# Mutational analysis of a nanobody designed against superoxide dismutase

The target is superoxide dismutase from Thiobacillus.

Target sequence: MNALKMAWTAPPTRQTMETGMSAGECGICTSTIEAMRFPYELPPLPYGPDALRPLISGNTIRFHHREHHQRYIDGLNRGIDDTEFGAMPLRAVIRATAGKPETAVIFNNAAQAWNHAFYWDSLTPQGGGLPPPALRKMIDASFGSVDACLRQLAHAAIAQFGTGWVWLARDDKKIRVVRTCGADNPLTRELTPLLAIDLWEHAYYLDYQNRLEDHVSGVIGRLVNWDFAAKNLV

Starting nanobody, numbered sequentially along the chain: EVQLVESGGGLVQPGGSLRLSCAASDYTFSSLIMGWYRQAPGKGREFVAAILSSGIALYADSVKGRFTISRDNSKNTVYLQMNSLRAEDTAVYYCAASRFLIFLYDYWGQGTQVTVSS

Folding the sequences together gives this model.
Amino acid sequence: MNALKMAWTAPPTRQTMETGMSAGECGICTSTIEAMRFPYELPPLPYGPDALRPLISGNTIRFHHREHHQRYIDGLNRGIDDTEFGAMPLRAVIRATAGKPETAVIFNNAAQAWNHAFYWDSLTPQGGGLPPPALRKMIDASFGSVDACLRQLAHAAIAQFGTGWVWLARDDKKIRVVRTCGADNPLTRELTPLLAIDLWEHAYYLDYQNRLEDHVSGVIGRLVNWDFAAKNLV
Amino acid sequence: EVQLVESGGGLVQPGGSLRLSCAASDYTFSSLIMGWYRQAPGKGREFVAAILSSGIALYADSVKGRFTISRDNSKNTVYLQMNSLRAEDTAVYYCAASRFLIFLYDYWGQGTQVTVSS
Repeated sequence: MNALKMAWTAPPTRQTMETGMSAGECGICTSTIEAMRFPYELPPLPYGPDALRPLISGNTIRFHHREHHQRYIDGLNRGIDDTEFGAMPLRAVIRATAGKPETAVIFNNAAQAWNHAFYWDSLTPQGGGLPPPALRKMIDASFGSVDACLRQLAHAAIAQFGTGWVWLARDDKKIRVVRTCGADNPLTRELTPLLAIDLWEHAYYLDYQNRLEDHVSGVIGRLVNWDFAAKNLV
Repeated sequence: EVQLVESGGGLVQPGGSLRLSCAASDYTFSSLIMGWYRQAPGKGREFVAAILSSGIALYADSVKGRFTISRDNSKNTVYLQMNSLRAEDTAVYYCAASRFLIFLYDYWGQGTQVTVSS
């Protein structure tokens, strides 16, 4: 058996969660972290590591996924091994550990493991453009236009001081731009995340150094996965 | 306020080449995202190419491999080298600039005509 066949395993499909589709479509498996329990594995990327070029280099994707995301997965497993958290859904672990000094290490690793899985799904090759009609209607109602939403998202991202994330998130019938520091995310605030953009330097520094604006602009303009965002609506 | 002035348009035969230039009047040019759009008669404005402040370039599928966008920050100028021109490339070509986002351009030039005909 050649190394390619032995190294390739069919990832689990998202048959029960975001698409409503049955198994059979290969390569769509990243949101399956929602169904995982201890011990967690690094979810595979939903696209090849070079698929987001030229805006995010293959080198950035490989390091970001195999090193940074993997490290959070490993830290999560170490933190929840032989605890009640091992049997809980990852979102429940995040909510149960948030804001508590005694579980801060568990929270940071659990949230970042989740955030990065969500981030990979928030991006797609040939993304950007206009949201689907139902999501666009909510964006128009919340921001006045898609353009206004994108400008607010970009401004919030660029204004971030330190590490963190910028999100589109649903708050009841409205959509908001939300910034979070460090590992935090909208789940800790009873918000429904729609899209995430990673603002940690490991997300962009190999490509853009201190030019965060190029990272943000490229992601919003060409990479955002509006279909994923629309499926995240309740 | 950014002022953008295009030049280099004209009449060319199919298979020919042209180089468009866009001079900008903004001392912050090096931080701008620059782009080229085109508009054929009776059609909407169509994306052609964009270049980030880092020099990373993006192209419409219809021009990929034939057109090259570049910038010279010392001259506050963006270029569009157009090779292997086709009749369907006939349009008014517009230079555009943005401070933040590809496809949300705040500043536009007046346009330069490119005509490809035998």

All structures and binding effects described here are computed predictions rather than measurements.

## 1. L101->I

Binder L101, in CDR3, rests against the target's helical residues L150, R151, A154, S217 and I220. With L101->I included, the binder is predicted to outbind the starting design, and the mutant becomes the running best. The pose shifts: I101 retains L150, A154 and I220, while neighboring binder I102 gains target G221. The branched isoleucine may seat the loop better on this nonpolar patch.

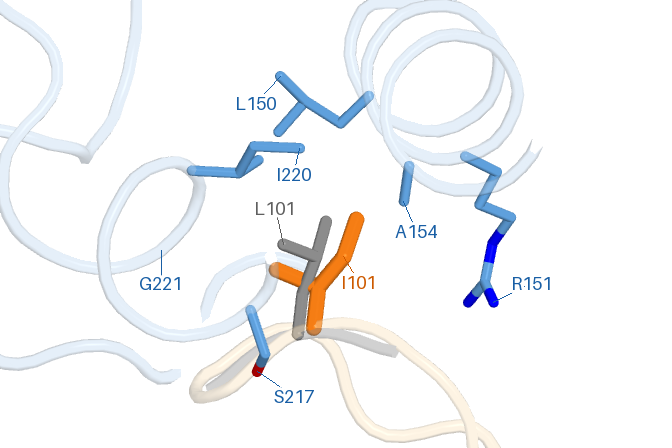
L101->I, with the old binder laid onto the new pose, shows the old side chain in gray, the new in orange, and target L150, A154, I220 and G221 in blue. Only one of the repeated predictions is pictured each time, with dashes for its possible hydrogen bonds; some don't hold up in repeat predictions, and the text doesn't count them.

## 2. F100->L

In CDR3, F100 contacts target H155 and I158, and its backbone hydrogen-bonds to S217. The F100->L variant is predicted to bind the target far better and is carried forward. L100 keeps the backbone bond and H155, but exchanges I158 for R151 and A154. A smaller aliphatic group probably fits this helix face better than a rigid ring.

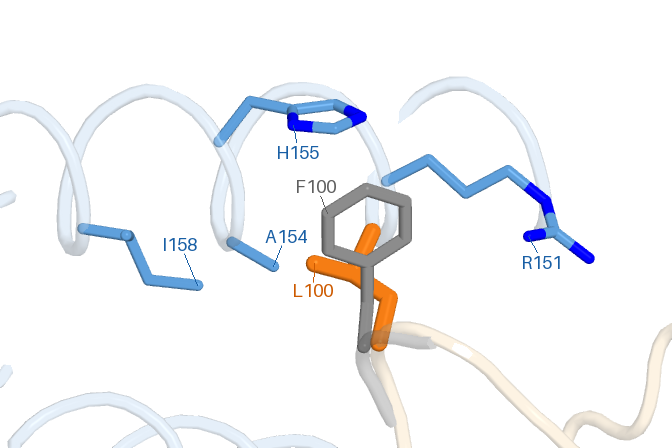
F100->L is shown with target R151, A154, H155 and I158.

## 3. Y105->S

CDR3 residue Y105 only grazes target T9. The predicted affinity for Y105->S is severely compromised, so tyrosine stays. S105 brushes target R151, while binder L52 loses target Y208 and binder L100 loses R151. The slight direct contact of tyrosine does not explain the drop; its ring may instead support the shape of CDR3.

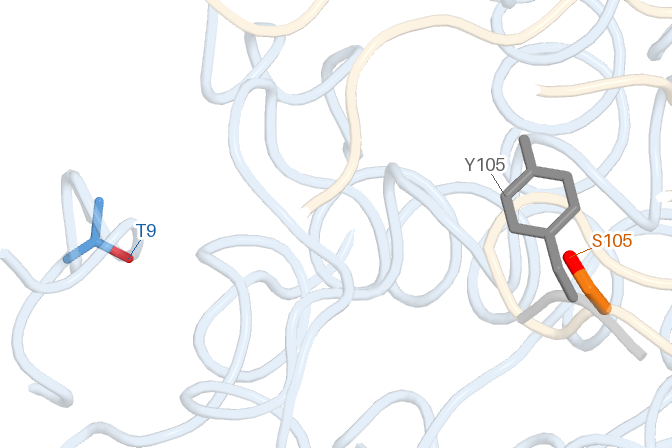
Y105->S is shown beside target T9.

## 4. S54->E

Binder S54, in CDR2, lies against target Y208 and hydrogen-bonds to D214 through both backbone and side chain. The S54->E change seems to hurt predicted binding badly and is dropped. The mutant has no reliably modelled position on the target. A likely reason is that glutamate replaces a small hydrogen-bond donor with a negative charge beside the acidic D214.

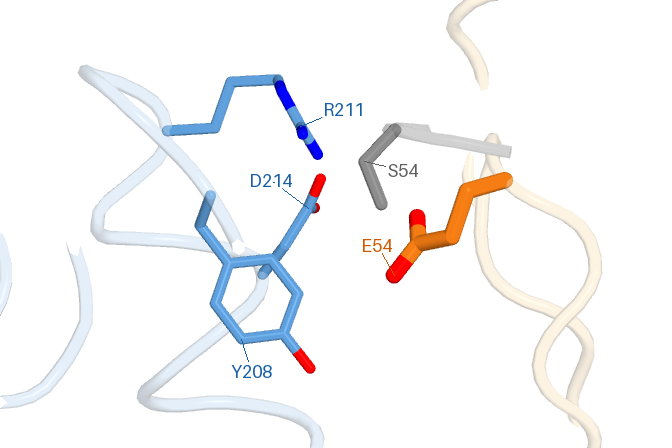
S54->E is shown with target Y208, R211 and D214.

## 5. L52->N

L52 of CDR2 sits against target Y208 and D214. As long as L52->N is included, the binder is expected to fall far short of the running best, and leucine is retained. The mutant's placement is too uncertain to assign contacts. Asparagine is similar in size but polar, so it probably replaces leucine's nonpolar packing poorly.

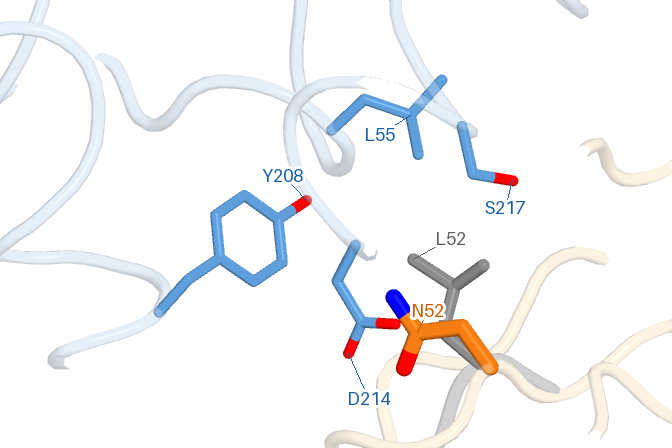
L52->N is laid onto the earlier design's pose, near target L55, Y208 and D214.

## 6. S31->K + I56->V

S31 in CDR1 has no persistent target contact, while I56 in CDR2 touches target P54 and Y208. The S31->K + I56->V variant is computed to bind better and becomes the running best. V56 keeps the same partners, and K31 finds no lasting one. The contacts do not explain the gain, and neither mutation can be credited alone.

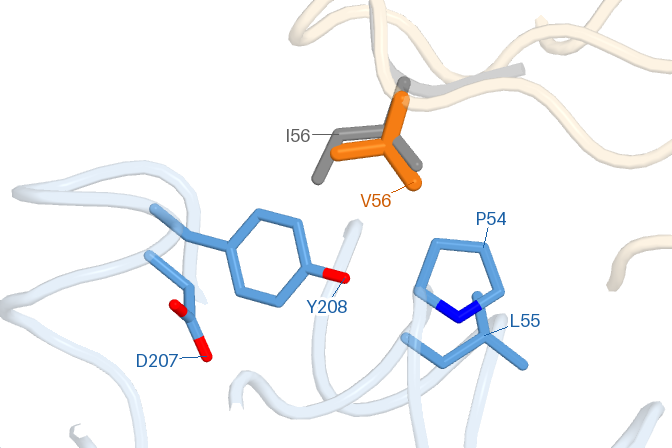
I56->V is shown with target P54, L55, D207 and Y208.

## 7. S53->N + S54->N

Both CDR2 serines hydrogen-bond to target D214 through backbone and side chain, and S54 also meets target Y208. Predicted affinity for S53->N + S54->N is heavily compromised, and the pair is discarded. N53 keeps only a side-chain bond to D214, and N54 only the Y208 contact. Binder L52 loses Y208 and D214, and framework Y37 loses target T9. The larger amides probably cannot reproduce the close fit around the aspartate.

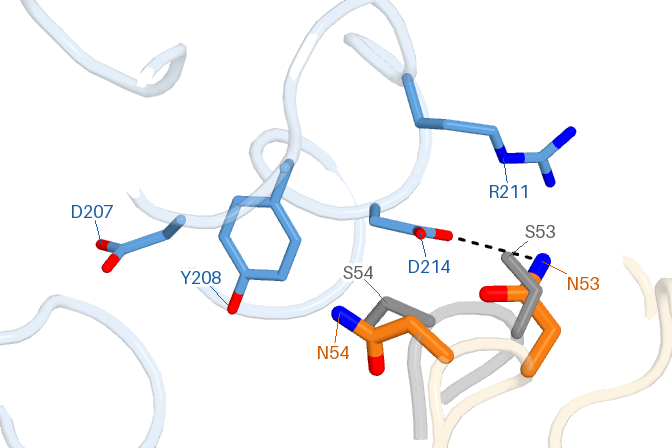
S53->N + S54->N is shown with target D207, Y208, R211 and D214.

## 8. L52->Y

In the running best, binder L52 still contacts target Y208 and D214. The L52->Y change appears to weaken modelled binding greatly and is not kept. In a shifted pose, Y52 touches target L55 and D214 and hydrogen-bonds to the backbones of D214 and G218. However, binder S53 loses a bond to D214, S54 loses Y208, and Y37 loses T9. The bulky ring seems to make its contacts by displacing the surrounding loop.

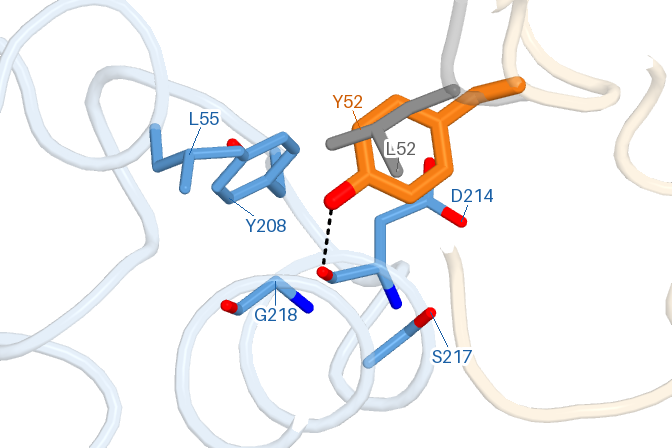
L52->Y is shown among target L55, Y208, D214 and G218.

## 9. L104->Y + Y105->G

CDR3 residue L104 bridges target loop residues A7 and W8 and helical D147 and R151, while binder Y105 skims T9. With L104->Y + Y105->G, the binder is predicted to underperform the running best by a wide margin, so neither is adopted. Y104 contacts D147, L150 and R151 but not the target loop, G105 has no stable partner, and binder Y37 loses T9. The lost bridge, a more flexible CDR3, or both could be responsible.

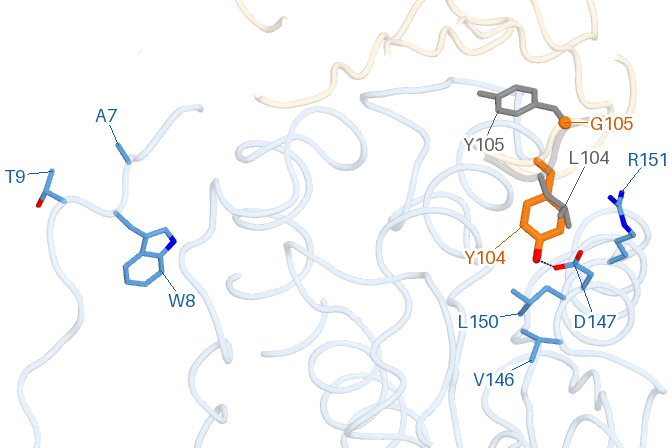
L104->Y + Y105->G is shown with target A7, W8, T9, D147, L150 and R151.

## 10. L100->Q + F103->T

Binder L100 touches target R151, A154 and H155, with a backbone bond to S217. F103, also in CDR3, contacts target W8, A10 and R222 and bonds to T9 through its backbone. The L100->Q + F103->T variant is predicted to bind far worse and is set aside. No dependable binding arrangement emerges. Both mutations replace hydrophobic groups with polar ones, plausibly weakening packing, but their effects cannot be separated.

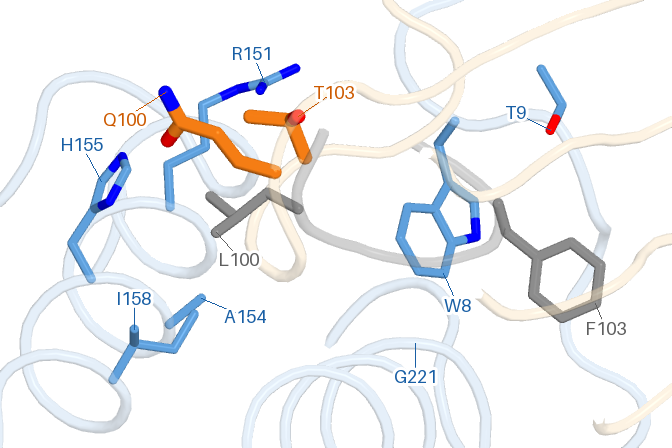
L100->Q + F103->T is laid onto the earlier design's pose, near target W8, T9, R151, A154 and H155.

## 11. L52->E + Y105->N

Binder L52 adjoins target Y208 and D214, and binder Y105 lightly touches T9. Computed affinity for L52->E + Y105->N is sharply reduced, leaving the running best unchanged. The complex cannot be modelled with confidence. Glutamate may repel D214, and removing the tyrosine may unsettle CDR3, as suspected for Y105->S.

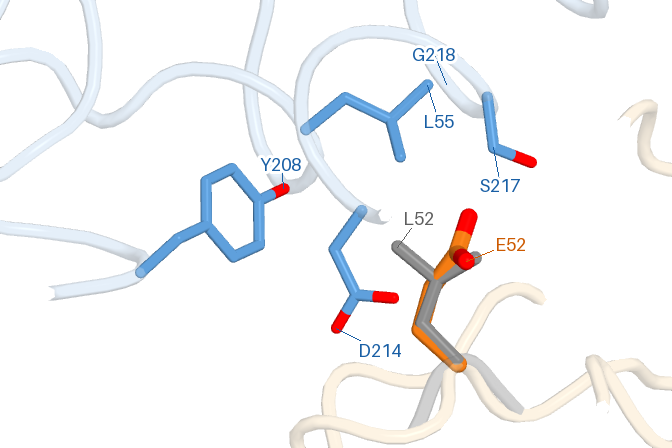
L52->E is laid onto the earlier design's pose, near target L55, Y208 and D214.

## 12. L58->V + L104->K

L58 in CDR2 covers target P54 and L55, while binder L104 reaches A7, W8, D147 and R151. The L58->V + L104->K change seems to do great harm to predicted binding and is rejected. V58 retains only L55, K104 merely skirts D147, L150 and R151, and binder Y37 loses T9. Poorer packing at either site may contribute, and lysine gains no salt bridge to D147 in return.

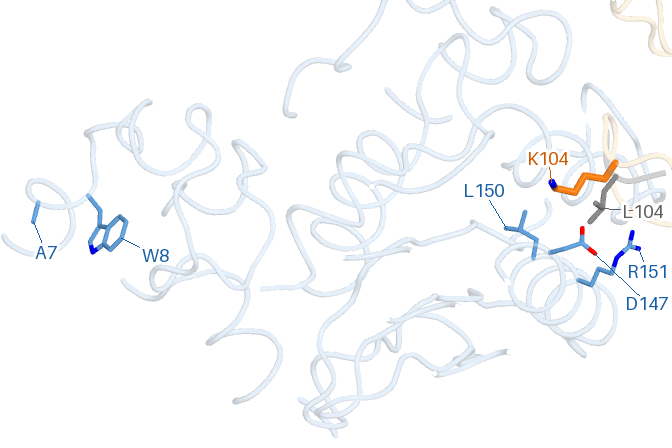
L104->K is shown with target A7, W8, D147, L150 and R151.

## 13. L52->H

This mutation replaces the CDR2 leucine that lies against target Y208 and D214. As long as L52->H is present, the binder is expected to trail far behind the running best, so L52 remains. The mutant's orientation is uncertain. Together with asparagine, tyrosine and glutamate, histidine suggests that this site prefers an aliphatic side chain to a polar or aromatic one.

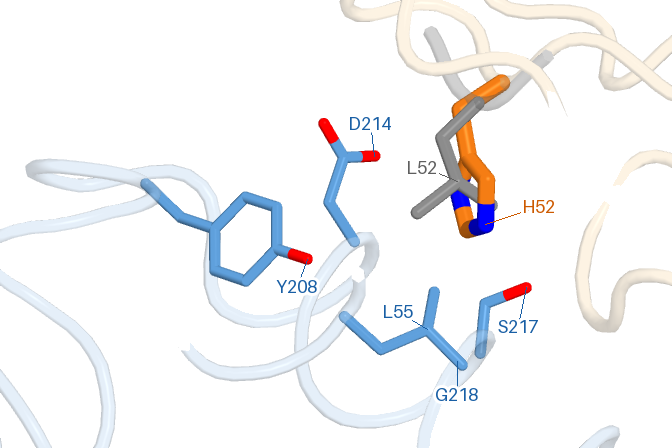
L52->H is shown with target L55, Y208, D214 and S217.

## 14. I101->H

In the running best, binder I101 contacts target L150, R151, A154 and I220. The I101->H variant is modelled as binding far worse and is not retained. The pose shifts, and H101 keeps only L150 and I220. Binder F103 gains target G221, but I102 loses it, L100 loses R151, and Y37 loses T9. A flat, polar ring probably suits this largely hydrophobic patch poorly.

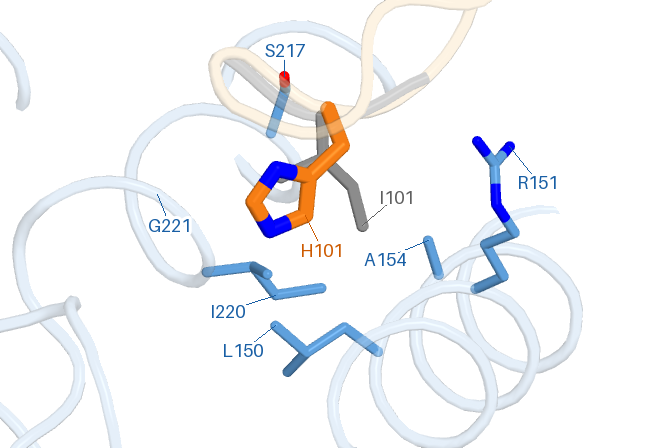
I101->H is shown with target L150, R151, A154, I220 and G221.

## 15. S54->T + L104->M

Binder S54 touches target Y208 and hydrogen-bonds to D214, and binder L104 contacts A7, W8, D147 and R151. Predicted affinity for S54->T + L104->M is improved, and both mutations are kept. T54 preserves the serine's interactions and adds packing against target R211 and D214. M104 exchanges A7 for L150 while holding its other partners. Threonine adds a methyl group without giving up the hydroxyl, and flexible methionine still spans loop and helix; either could account for the gain.

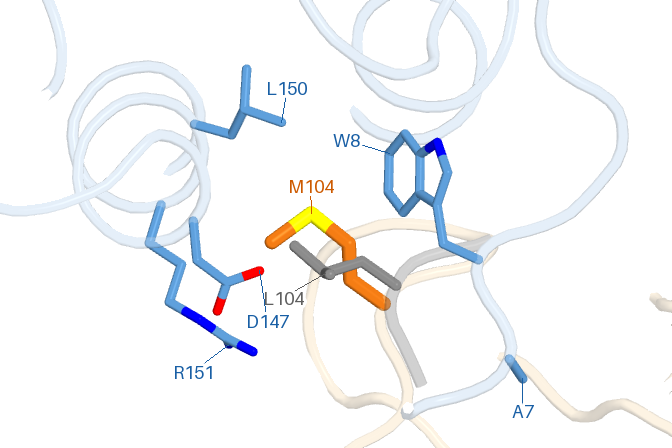
L104->M is shown with target A7, W8, D147, L150 and R151.

## Final design and target preferences

The overall best design carries S31->K + S54->T + I56->V + F100->L + L101->I + L104->M. It is predicted to bind far better than the start, with a confidently modelled interface.

Final sequence: EVQLVESGGGLVQPGGSLRLSCAASDYTFSKLIMGWYRQAPGKGREFVAAILSTGVALYADSVKGRFTISRDNSKNTVYLQMNSLRAEDTAVYYCAASRLIIFMYDYWGQGTQVTVSS

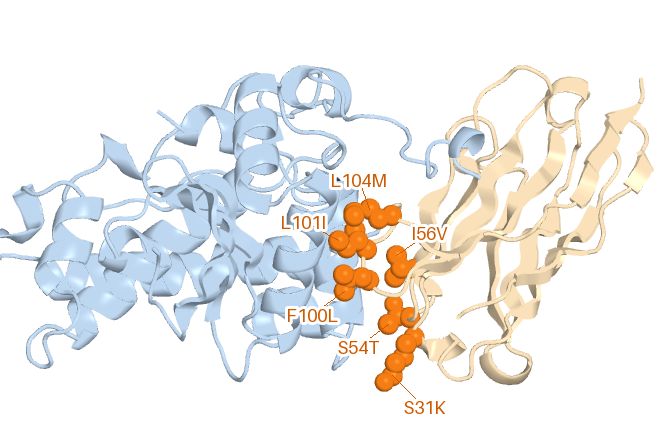
The final complex shows the target in pale blue and the binder in pale orange, with side chains that differ from the start as orange spheres.

The predictions favor a hydrophobic CDR3. Aliphatic L100 and I101, each supported by a single-mutation gain, cover the target's helical surface around L150, A154 and I220. Binder F103 and M104 link target W8 to the helices, and a flexible nonpolar side chain appears to suit position 104. Backbone bonds from binder L100 and I102 to target S217, and a salt bridge from binder D106 to target R151, supply polar anchoring, although I102 and D106 are untested.

In CDR2, the predictions favor small hydroxyl residues at 53 and 54 to hydrogen-bond with target D214, leucine at 52 against Y208, and aliphatic residues at 56 and 58 over the target's P54 and L55 loop. They disfavor acidic or larger polar groups near D214, aromatic rings at 52, polar replacements in the hydrophobic stretch of CDR3, and removal of binder Y105, despite its minimal contact with the target.